Designing a Minibinder for a Phage Head-Tail Adaptor

The target was a phage head-tail adaptor from Rhodococcus rhodnii, or possibly one domain of it: MTSWFEREVEATLHRRVVGEQRDDRGRAVTSFVDERIRVWAYYLAEIAVDLGGHVGRVRFDGTIYPATSTGVRVRDEITVPQGRFRVEHITDWDNNPLWRPGLADAKLRKVDG

The starting design was an 86-residue minibinder: SNEEKREEMKEIIEEIRSLLKELAKEMPDSKQIREGKERMKRFKAQVKDLPDEDLDYYKKQLKLIREFLAEFLDTVRAQRREERRQ

The two are predicted to dock like this:
């Protein structure tokens, strides 16, 4: 019997930061600042998600549920024991007028193919 | 009809409550789950009083919550299964 509830999993958030410097094409140089975070759940499996509108179905390599307060954004990266993944899509479930669970739904794609 | 819409909304609310009950088995001390249960109970009692013109909107919001909870529960169960294998 597990004596403690393990509802959160540790991961590393690689928060994307846009710097003041520009590359030779005038684009801002970006880097990552690492932060240890806890997430409610994640599962890595090929999934196809209907994003609606004209986008259609898009394939991803997994789903992770960080707290909304963590502020995960598209193009951030997250490392879990199985590897490093880029956040490709976020569904904001915390804007529903009936209930705001405090969770984000982030769709992941493996960084190294 | 609007009465059919209200009955459908109550059914969706009960599906949401069932999903929250299942999530509570995985996360028995979650404040978010307890808050969700209370909000759904309260909202179910209010369905009869919603303006007719708002029914489609609130039904859509309920369907989004149901979709979220079903996906989240699947993820939690898959993660728990993977943890037991390791």
């Amino acid at each position: 019997m597990t004596s403690w509830f393990e509802r959160e999993v540790e991961a590393t958030l690689h928060r994307r930061v846009v710097g003041e410097q520009r590359d030779d094409r005038g684009r801002a140089v970006t880097s990552f600042v690492d932060e240890r975070i806890r997430v409610w759940a994640y599962y890595l499996a090929e999934i196809a998600v209907d994003l609606g509108g004209h986008v259609g179905r898009v394939r991803f390599d997994g789903t992770i549920y960080p707290a909304t307060s963590t502020g995960v954004r598209v193009r951030d990266e997250i490392t879990v024991p199985q590897g490093r993944f880029r956040v490709e899509h976020i569904t904001d479930w915390d804007n529903n007028p009936l209930w705001r669970p405090g969770l984000a739904d982030a769709k992941l794609r493996k960084v190294d193919g | 009809s609007n009465e059919e819409k209200r009955e459908e909304m109550k059914e969706i609310i009960e599906e949401i409550r069932s999903l929250l009950k299942e999530l509570a088995k995985e996360m028995p001390d979650s404040k978010q789950i307890r808050e969700g249960k209370e909000r759904m109970k309260r909202f179910k009692a209010q369905v009869k009083d919603l303006p007719d013109e708002d029914l489609d909107y609130y039904k859509k919001q309920l369907k989004l919550i149901r979709e979220f909870l079903a996906e989240f529960l699947d993820t939690v169960r898959a993660q728990r299964r993977e943890e037991r294998r390791q």

The site was rich in aromatic side chains. The target's strands presented Trp40, Tyr42, Tyr43 and Tyr65, and its loops supplied Trp4, Phe5, Arg7 and a stretch running from Trp93 to Leu103. The binder had three helices, and the third made most of the contacts. All structures and binding outcomes here are predictions from a modelled interface, not measurements. Each variant was built on the best design so far, the incumbent, and compared with it. Edited residues belong to the binder, and the residues they contact belong to the target.

The first variant was Glu35→Asp/Gln61→Glu. Glu35 grazed Trp99, while Gln61, on the third helix, hydrogen-bonded to Asn96 and lay against Pro97 and Leu98. The modelled interaction was essentially unchanged, and the incumbent stayed. Glu61 kept the hydrogen bonds, as its similar shape and polarity would suggest.

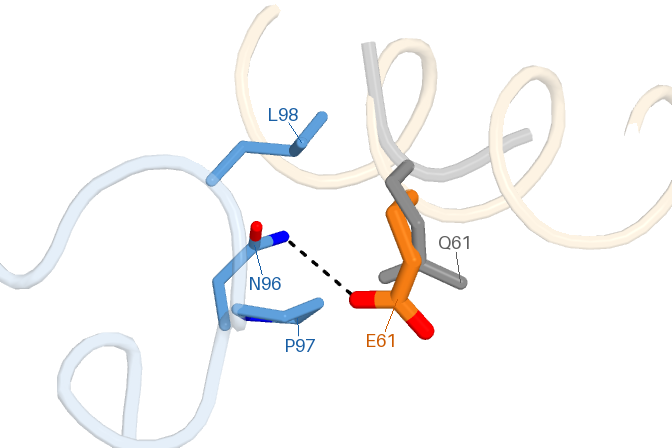
Gln61→Glu beside target Asn96, Pro97 and Leu98, with the old side chain gray, the new one orange and target residues blue. Each close-up shows one of several predicted models, with close polar atoms joined by dashes; the description keeps to bonds found in a majority of the models.

Gln61→Ile/Arg80→Val changed the same partner of Asn96, along with an arginine that had no stable contact. The modelled interaction weakened, and the edits were dropped. Ile61 still packed against the loop but made no hydrogen bonds, a plausible source of the loss.

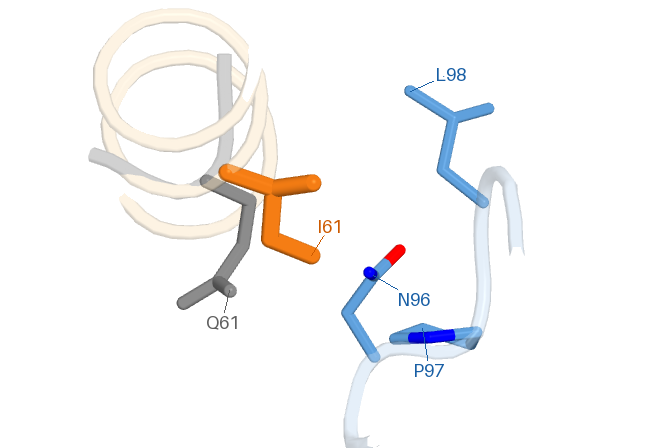
Gln61→Ile beside target Asn96, Pro97 and Leu98.

In Phe43→Leu/Thr75→Tyr, the phenylalanine had rested on Leu98, and the threonine on Ala41, Tyr42, Tyr43 and Tyr65. The modelled interaction became far weaker, and the variant was discarded. No reliable bound arrangement emerged. A tyrosine may have been too bulky for the threonine's place against the strands, though neither edit was tested alone.

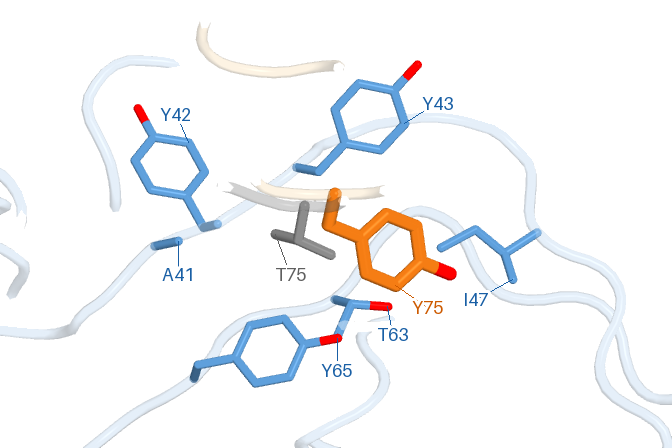
Thr75→Tyr with target Ala41, Tyr42, Tyr43 and Tyr65.

Glu26→Leu/Met27→Phe altered the end of the first helix and the following loop. Glu26 brushed Phe5, and Met27 packed against Phe5 and Trp40. The modelled interaction grew stronger, making this the incumbent. Phe27 lay on Trp40, Leu26 had no lasting contact, and the backbone of the binder's Gln32 gained a hydrogen bond to Trp99. An aromatic ring may suit the tryptophan's broad face better than a flexible methionine does.

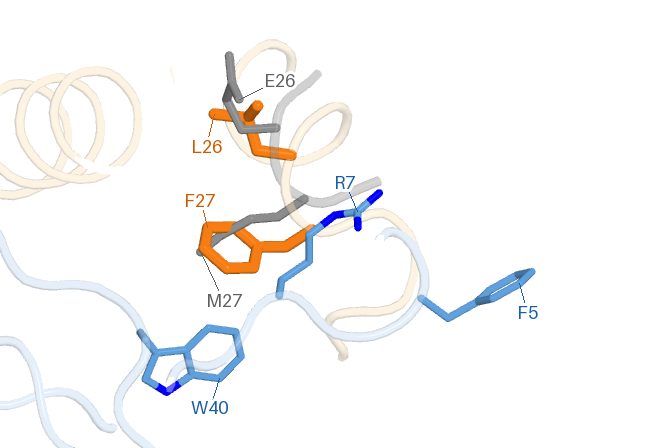
Met27→Phe and Glu26→Leu near target Phe5, Arg7 and Trp40.

Next came Leu20→Ile/Met40→Tyr/Leu64→Glu/Arg80→Gln. Leu20 packed on Trp99, Met40 grazed Leu98 and Trp99, Leu64 grazed Trp93 and Asn96, and Arg80 sat near the like-charged Arg7. The modelled interaction was weaker, so none was kept. Tyr40 packed against Leu98 and Trp99, but the binder's Tyr58 lost Leu98 and its Gln61 lost a backbone hydrogen bond to Asn96. The larger ring may have displaced its neighbours.

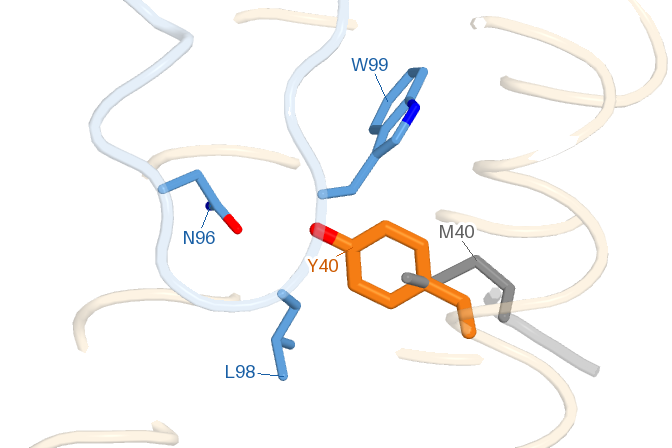
Met40→Tyr beside target Asn96, Leu98 and Trp99.

Asp29→Gly/Phe43→Val replaced a loop residue with no stable contact and the second-helix ring that rested on Leu98. The modelled interaction strengthened, and both edits were carried forward. Val43 hardly reached Leu98, but the binder's Arg39 now hydrogen-bonded to that residue's backbone, while its Gln32 lost the bond to Trp99. A more flexible loop or a smaller side chain may have let the helix settle differently.

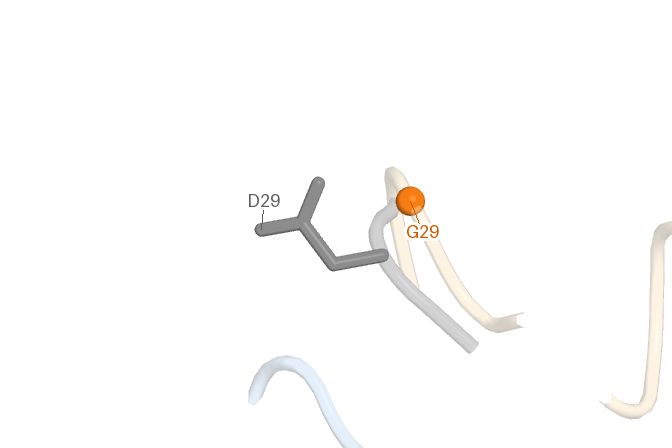
Asp29→Gly, with no target residue close enough to be drawn.

The following variant was Gln32→Leu/Ile33→Leu/Ile65→Thr/Glu67→Val. Gln32 packed on Trp4, Trp40 and Pro101 and hydrogen-bonded to the Pro101 backbone. Ile33 brushed Trp40, Ile65 lay on Asn96 and Trp99, and Glu67 lay on Trp93. The modelled interaction held about level, leaving the incumbent in place. Leu32 and Val67 gave up the Pro101 bond and the Trp93 contact, respectively, and Gln61 lost its backbone bond. However, Thr65 hydrogen-bonded to Asn96 and the binder's loop reached Glu6, so gains may have offset losses.

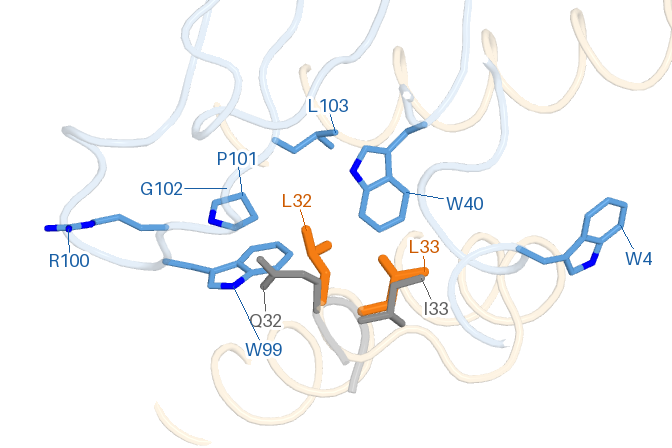
Gln32→Leu and Ile33→Leu near target Trp4, Trp40, Trp99 and Pro101.

Pro28→Tyr/Gln32→Ile/Gln61→Ala/Glu67→Asp changed a proline that grazed Glu6, plus the residues bonded to Pro101 and Asn96 and one resting on Trp93. This time the modelled interaction weakened, and the edits were set aside. Both hydrogen bonds disappeared, and Asp67 fell short of Trp93. A new salt bridge from the binder's Glu71 to Lys107 apparently could not compensate.

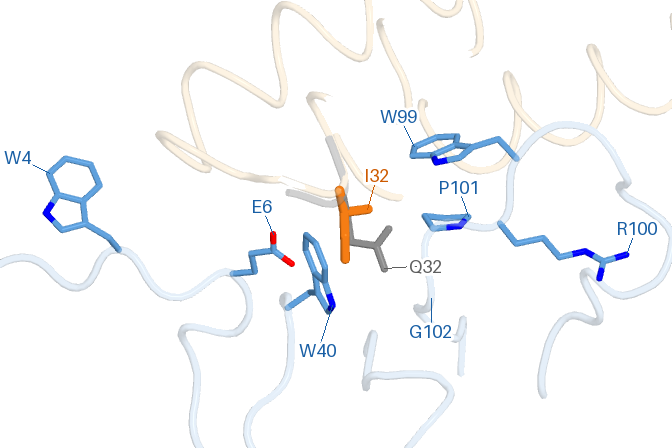
Gln32→Ile near target Trp4, Trp40 and Pro101.

Gln32→Leu/Arg39→Phe replaced second-helix residues that hydrogen-bonded to the backbones of Pro101 and Leu98. The modelled interaction was much weaker, and the incumbent stood. Both new side chains packed against the loop, but neither could bond to its backbone. Since Leu32 had appeared earlier without net harm, Phe39 was the likelier cause, although that earlier variant carried other edits.

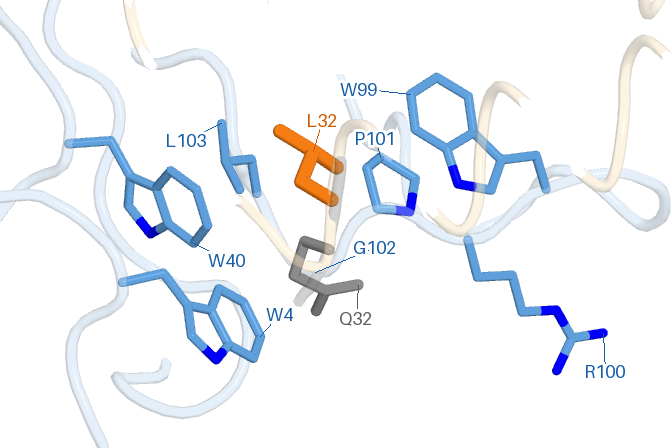
Gln32→Leu near target Trp40, Trp99 and Pro101.

Leu64→Phe/Phe68→Leu moved an aromatic ring one turn along the third helix. Leu64 touched Trp93, and Phe68 touched Tyr65, Trp93, Pro101 and Leu103. Little changed in the modelled interaction, and the swap was not adopted. Both new residues packed only on Trp93. The ring at 64, or renewed contact between the binder's Val43 and Leu98, may have made up for the lost packing.

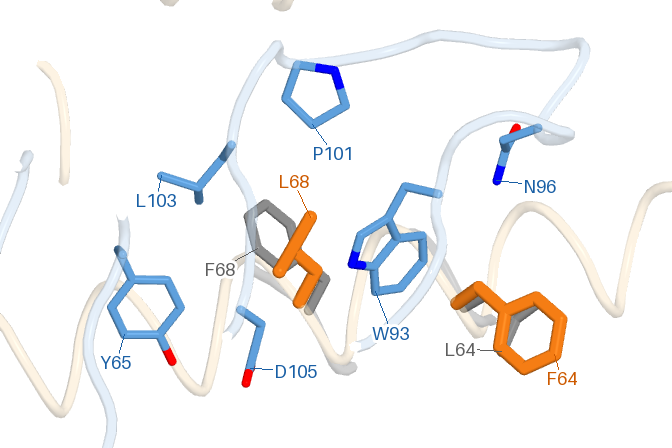
Phe68→Leu and Leu64→Phe with target Tyr65, Trp93, Pro101 and Leu103.

Glu35→Ser/Arg39→Ser/Gln61→Asn/Arg80→Ala shortened four side chains. Glu35 brushed Trp99, Arg39 bonded to the Leu98 backbone and packed on Leu98 and Trp99, Gln61 bonded to Asn96, and Arg80 lay against Arg7. The modelled interaction became stronger, and this variant took over as incumbent. Ser39 and Asn61 preserved the hydrogen bonds with less bulk, Ala80 removed a like-charge pairing, and the binder's Phe68 reached Trp99. A closer fit and less repulsion could both have contributed.

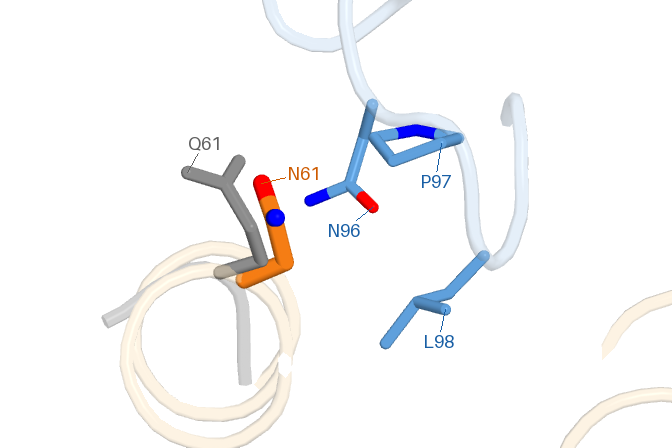
Gln61→Asn beside target Asn96, Pro97 and Leu98.

In Ser30→Phe/Gln32→Met/Ile65→Met/Phe72→Val, the serine had grazed Thr2 and Trp4. Gln32 now packed on Trp4 and bonded through its backbone to Trp99, Ile65 lay on Asn96 and Trp99, and Phe72 spanned Trp40, Tyr65 and Leu103. The modelled interaction weakened sharply, and the edits were rejected. Phe30 reached Trp40, but Met32 lost the hydrogen bond, Met65 lost Asn96 and Val72 lost Leu103. Other third-helix contacts with Tyr42 and Tyr65 also vanished, suggesting that the smaller residue at 72 unsettled the helix.

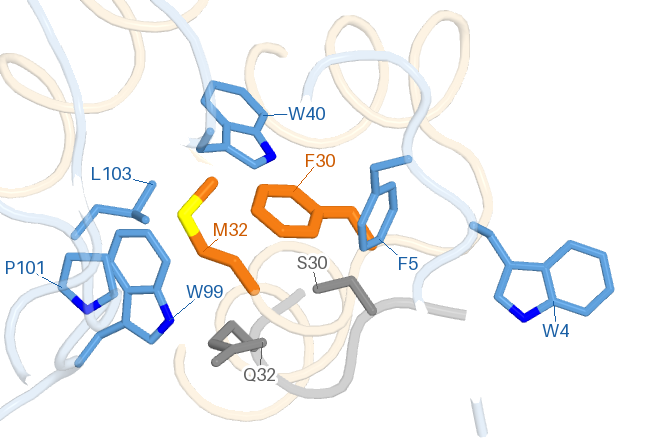
Gln32→Met and Ser30→Phe near target Trp4, Trp40, Trp99 and Pro101.

Ser39→Leu/Glu67→Arg changed the serine bonded to the Leu98 backbone and the glutamate lying on Trp93. The result was a far weaker modelled interaction, so the incumbent remained. Leu39 packed on Leu98 and Trp99 without a hydrogen bond, and Arg67 only skimmed Trp93. As with Phe39, nonpolar contact seemed a poor substitute for a polar partner to the backbone, though the charge reversal may also have mattered.

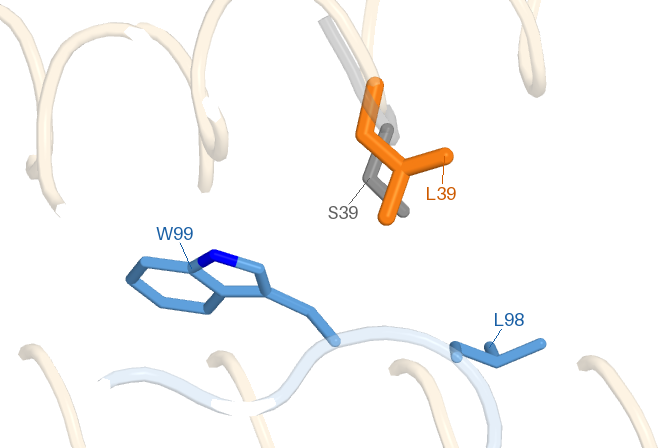
Ser39→Leu beside target Leu98 and Trp99.

Thr75→Val/Ala78→Lys edited the third helix where Thr75 met Tyr42 and Tyr65 and Ala78 met Tyr43. The modelled interaction stayed much the same, and neither edit was retained. Val75 kept those contacts and added Ala41, while Lys78 still lay on Tyr43. Valine has nearly the shape of threonine, so size probably mattered more than the hydroxyl.

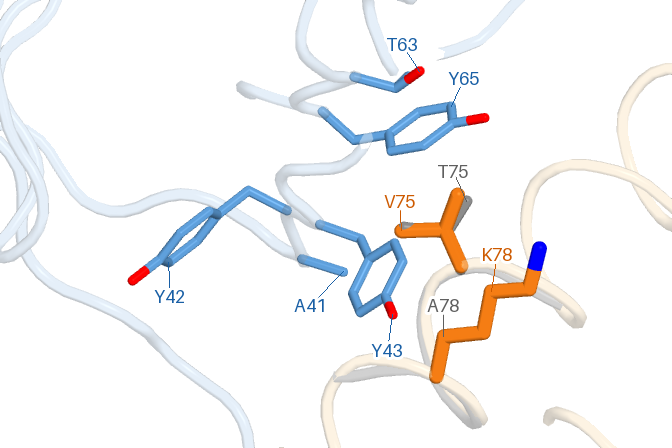
Thr75→Val and Ala78→Lys against target Ala41, Tyr42, Tyr43 and Tyr65.

Tyr58→Ser/Leu62→Gly trimmed two third-helix residues that packed on Leu98. The modelled interaction became much weaker, and the variant was dropped. The replacements scarcely reached Leu98. Other binder residues moved against it, but Ser39 lost its hydrogen bond. The edits probably dismantled the hydrophobic pocket around this leucine, and glycine may also have loosened the helix.

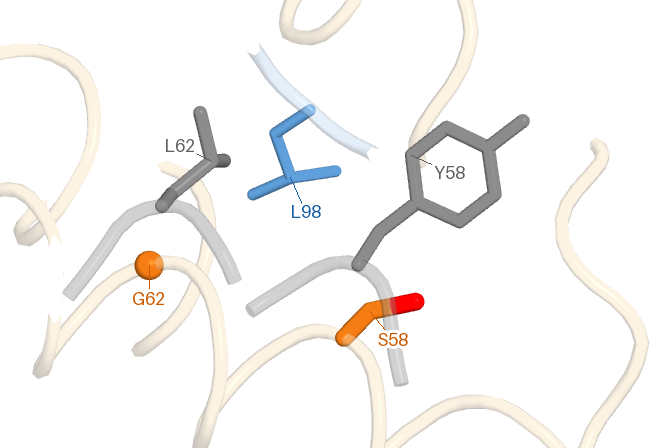
Tyr58→Ser and Leu62→Gly beside target Leu98.

With Leu26→Val/Glu67→Pro, the old residues had grazed Arg7 and rested on Trp93, respectively. The modelled interaction weakened, and the incumbent was kept. The Val26 backbone gained a hydrogen bond to Arg7, but the binder's Pro67 and Leu64 both lacked contact with Trp93, and its Phe68 lost Trp99. Proline cannot donate a backbone hydrogen bond and probably distorted the helix.

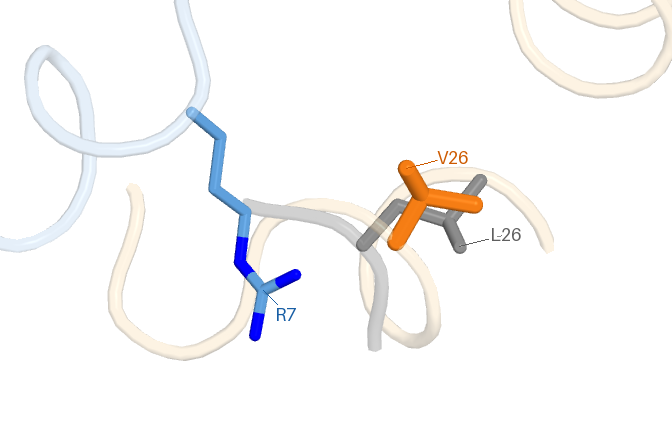
Leu26→Val beside target Arg7.

Phe27→Met/Glu67→Asp changed the loop ring, by now packed on Trp4, Arg7 and Trp40, and the glutamate on Trp93. A weaker modelled interaction followed, and the edits were not kept. Met27 packed only on Phe5, and Asp67 again missed Trp93. The result agreed with the earlier gain that accompanied Phe27, without isolating it.

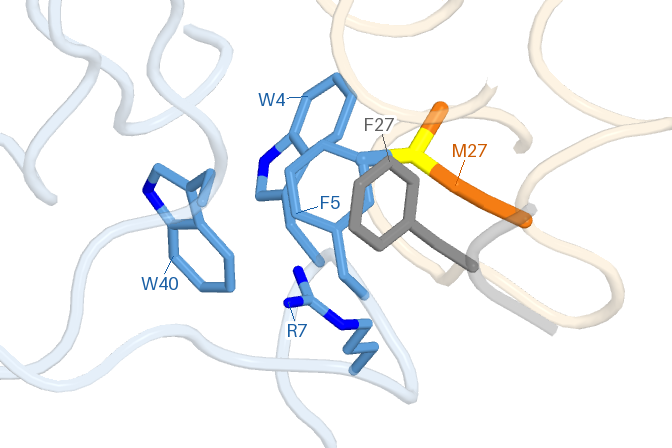
Phe27→Met near target Trp4, Phe5, Arg7 and Trp40.

The best design overall carried Glu26→Leu/Met27→Phe, Asp29→Gly/Phe43→Val and Glu35→Ser/Arg39→Ser/Gln61→Asn/Arg80→Ala. Its modelled interaction was far stronger than that of the starting design, and its interface was predicted with confidence.

Its sequence was: SNEEKREEMKEIIEEIRSLLKELAKLFPGSKQIRSGKESMKRVKAQVKDLPDEDLDYYKKNLKLIREFLAEFLDTVRAQAREERRQ

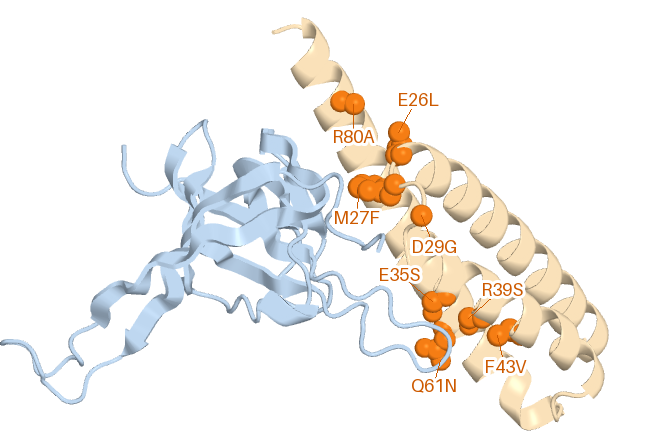
The final complex, with the target pale blue, the binder pale orange and side chains that differ from the start as orange spheres.

Because edits always came in groups, the preferences at single positions remain inferences. The predictions favored a hydrophobic third-helix face, with binder Tyr58 and Leu62 around target Leu98, Ile65 and Phe68 against target Trp99, and Phe72 across target Trp40, Tyr65 and Leu103. Leucine was tolerated at binder position 68 when 64 became aromatic. They also favored an aromatic ring at 27, a compact threonine or valine at 75, and polar residues at 32, 39 and 61, where glutamine, serine and asparagine accompanied hydrogen bonds to the target's loop. A small neutral residue at 80 avoided repulsion from target Arg7. The predictions argued against nonpolar side chains at 39 and 61, bulk at 75, shrinking 58, 62 or 72, and aspartate, arginine or proline in place of the binder's Glu67.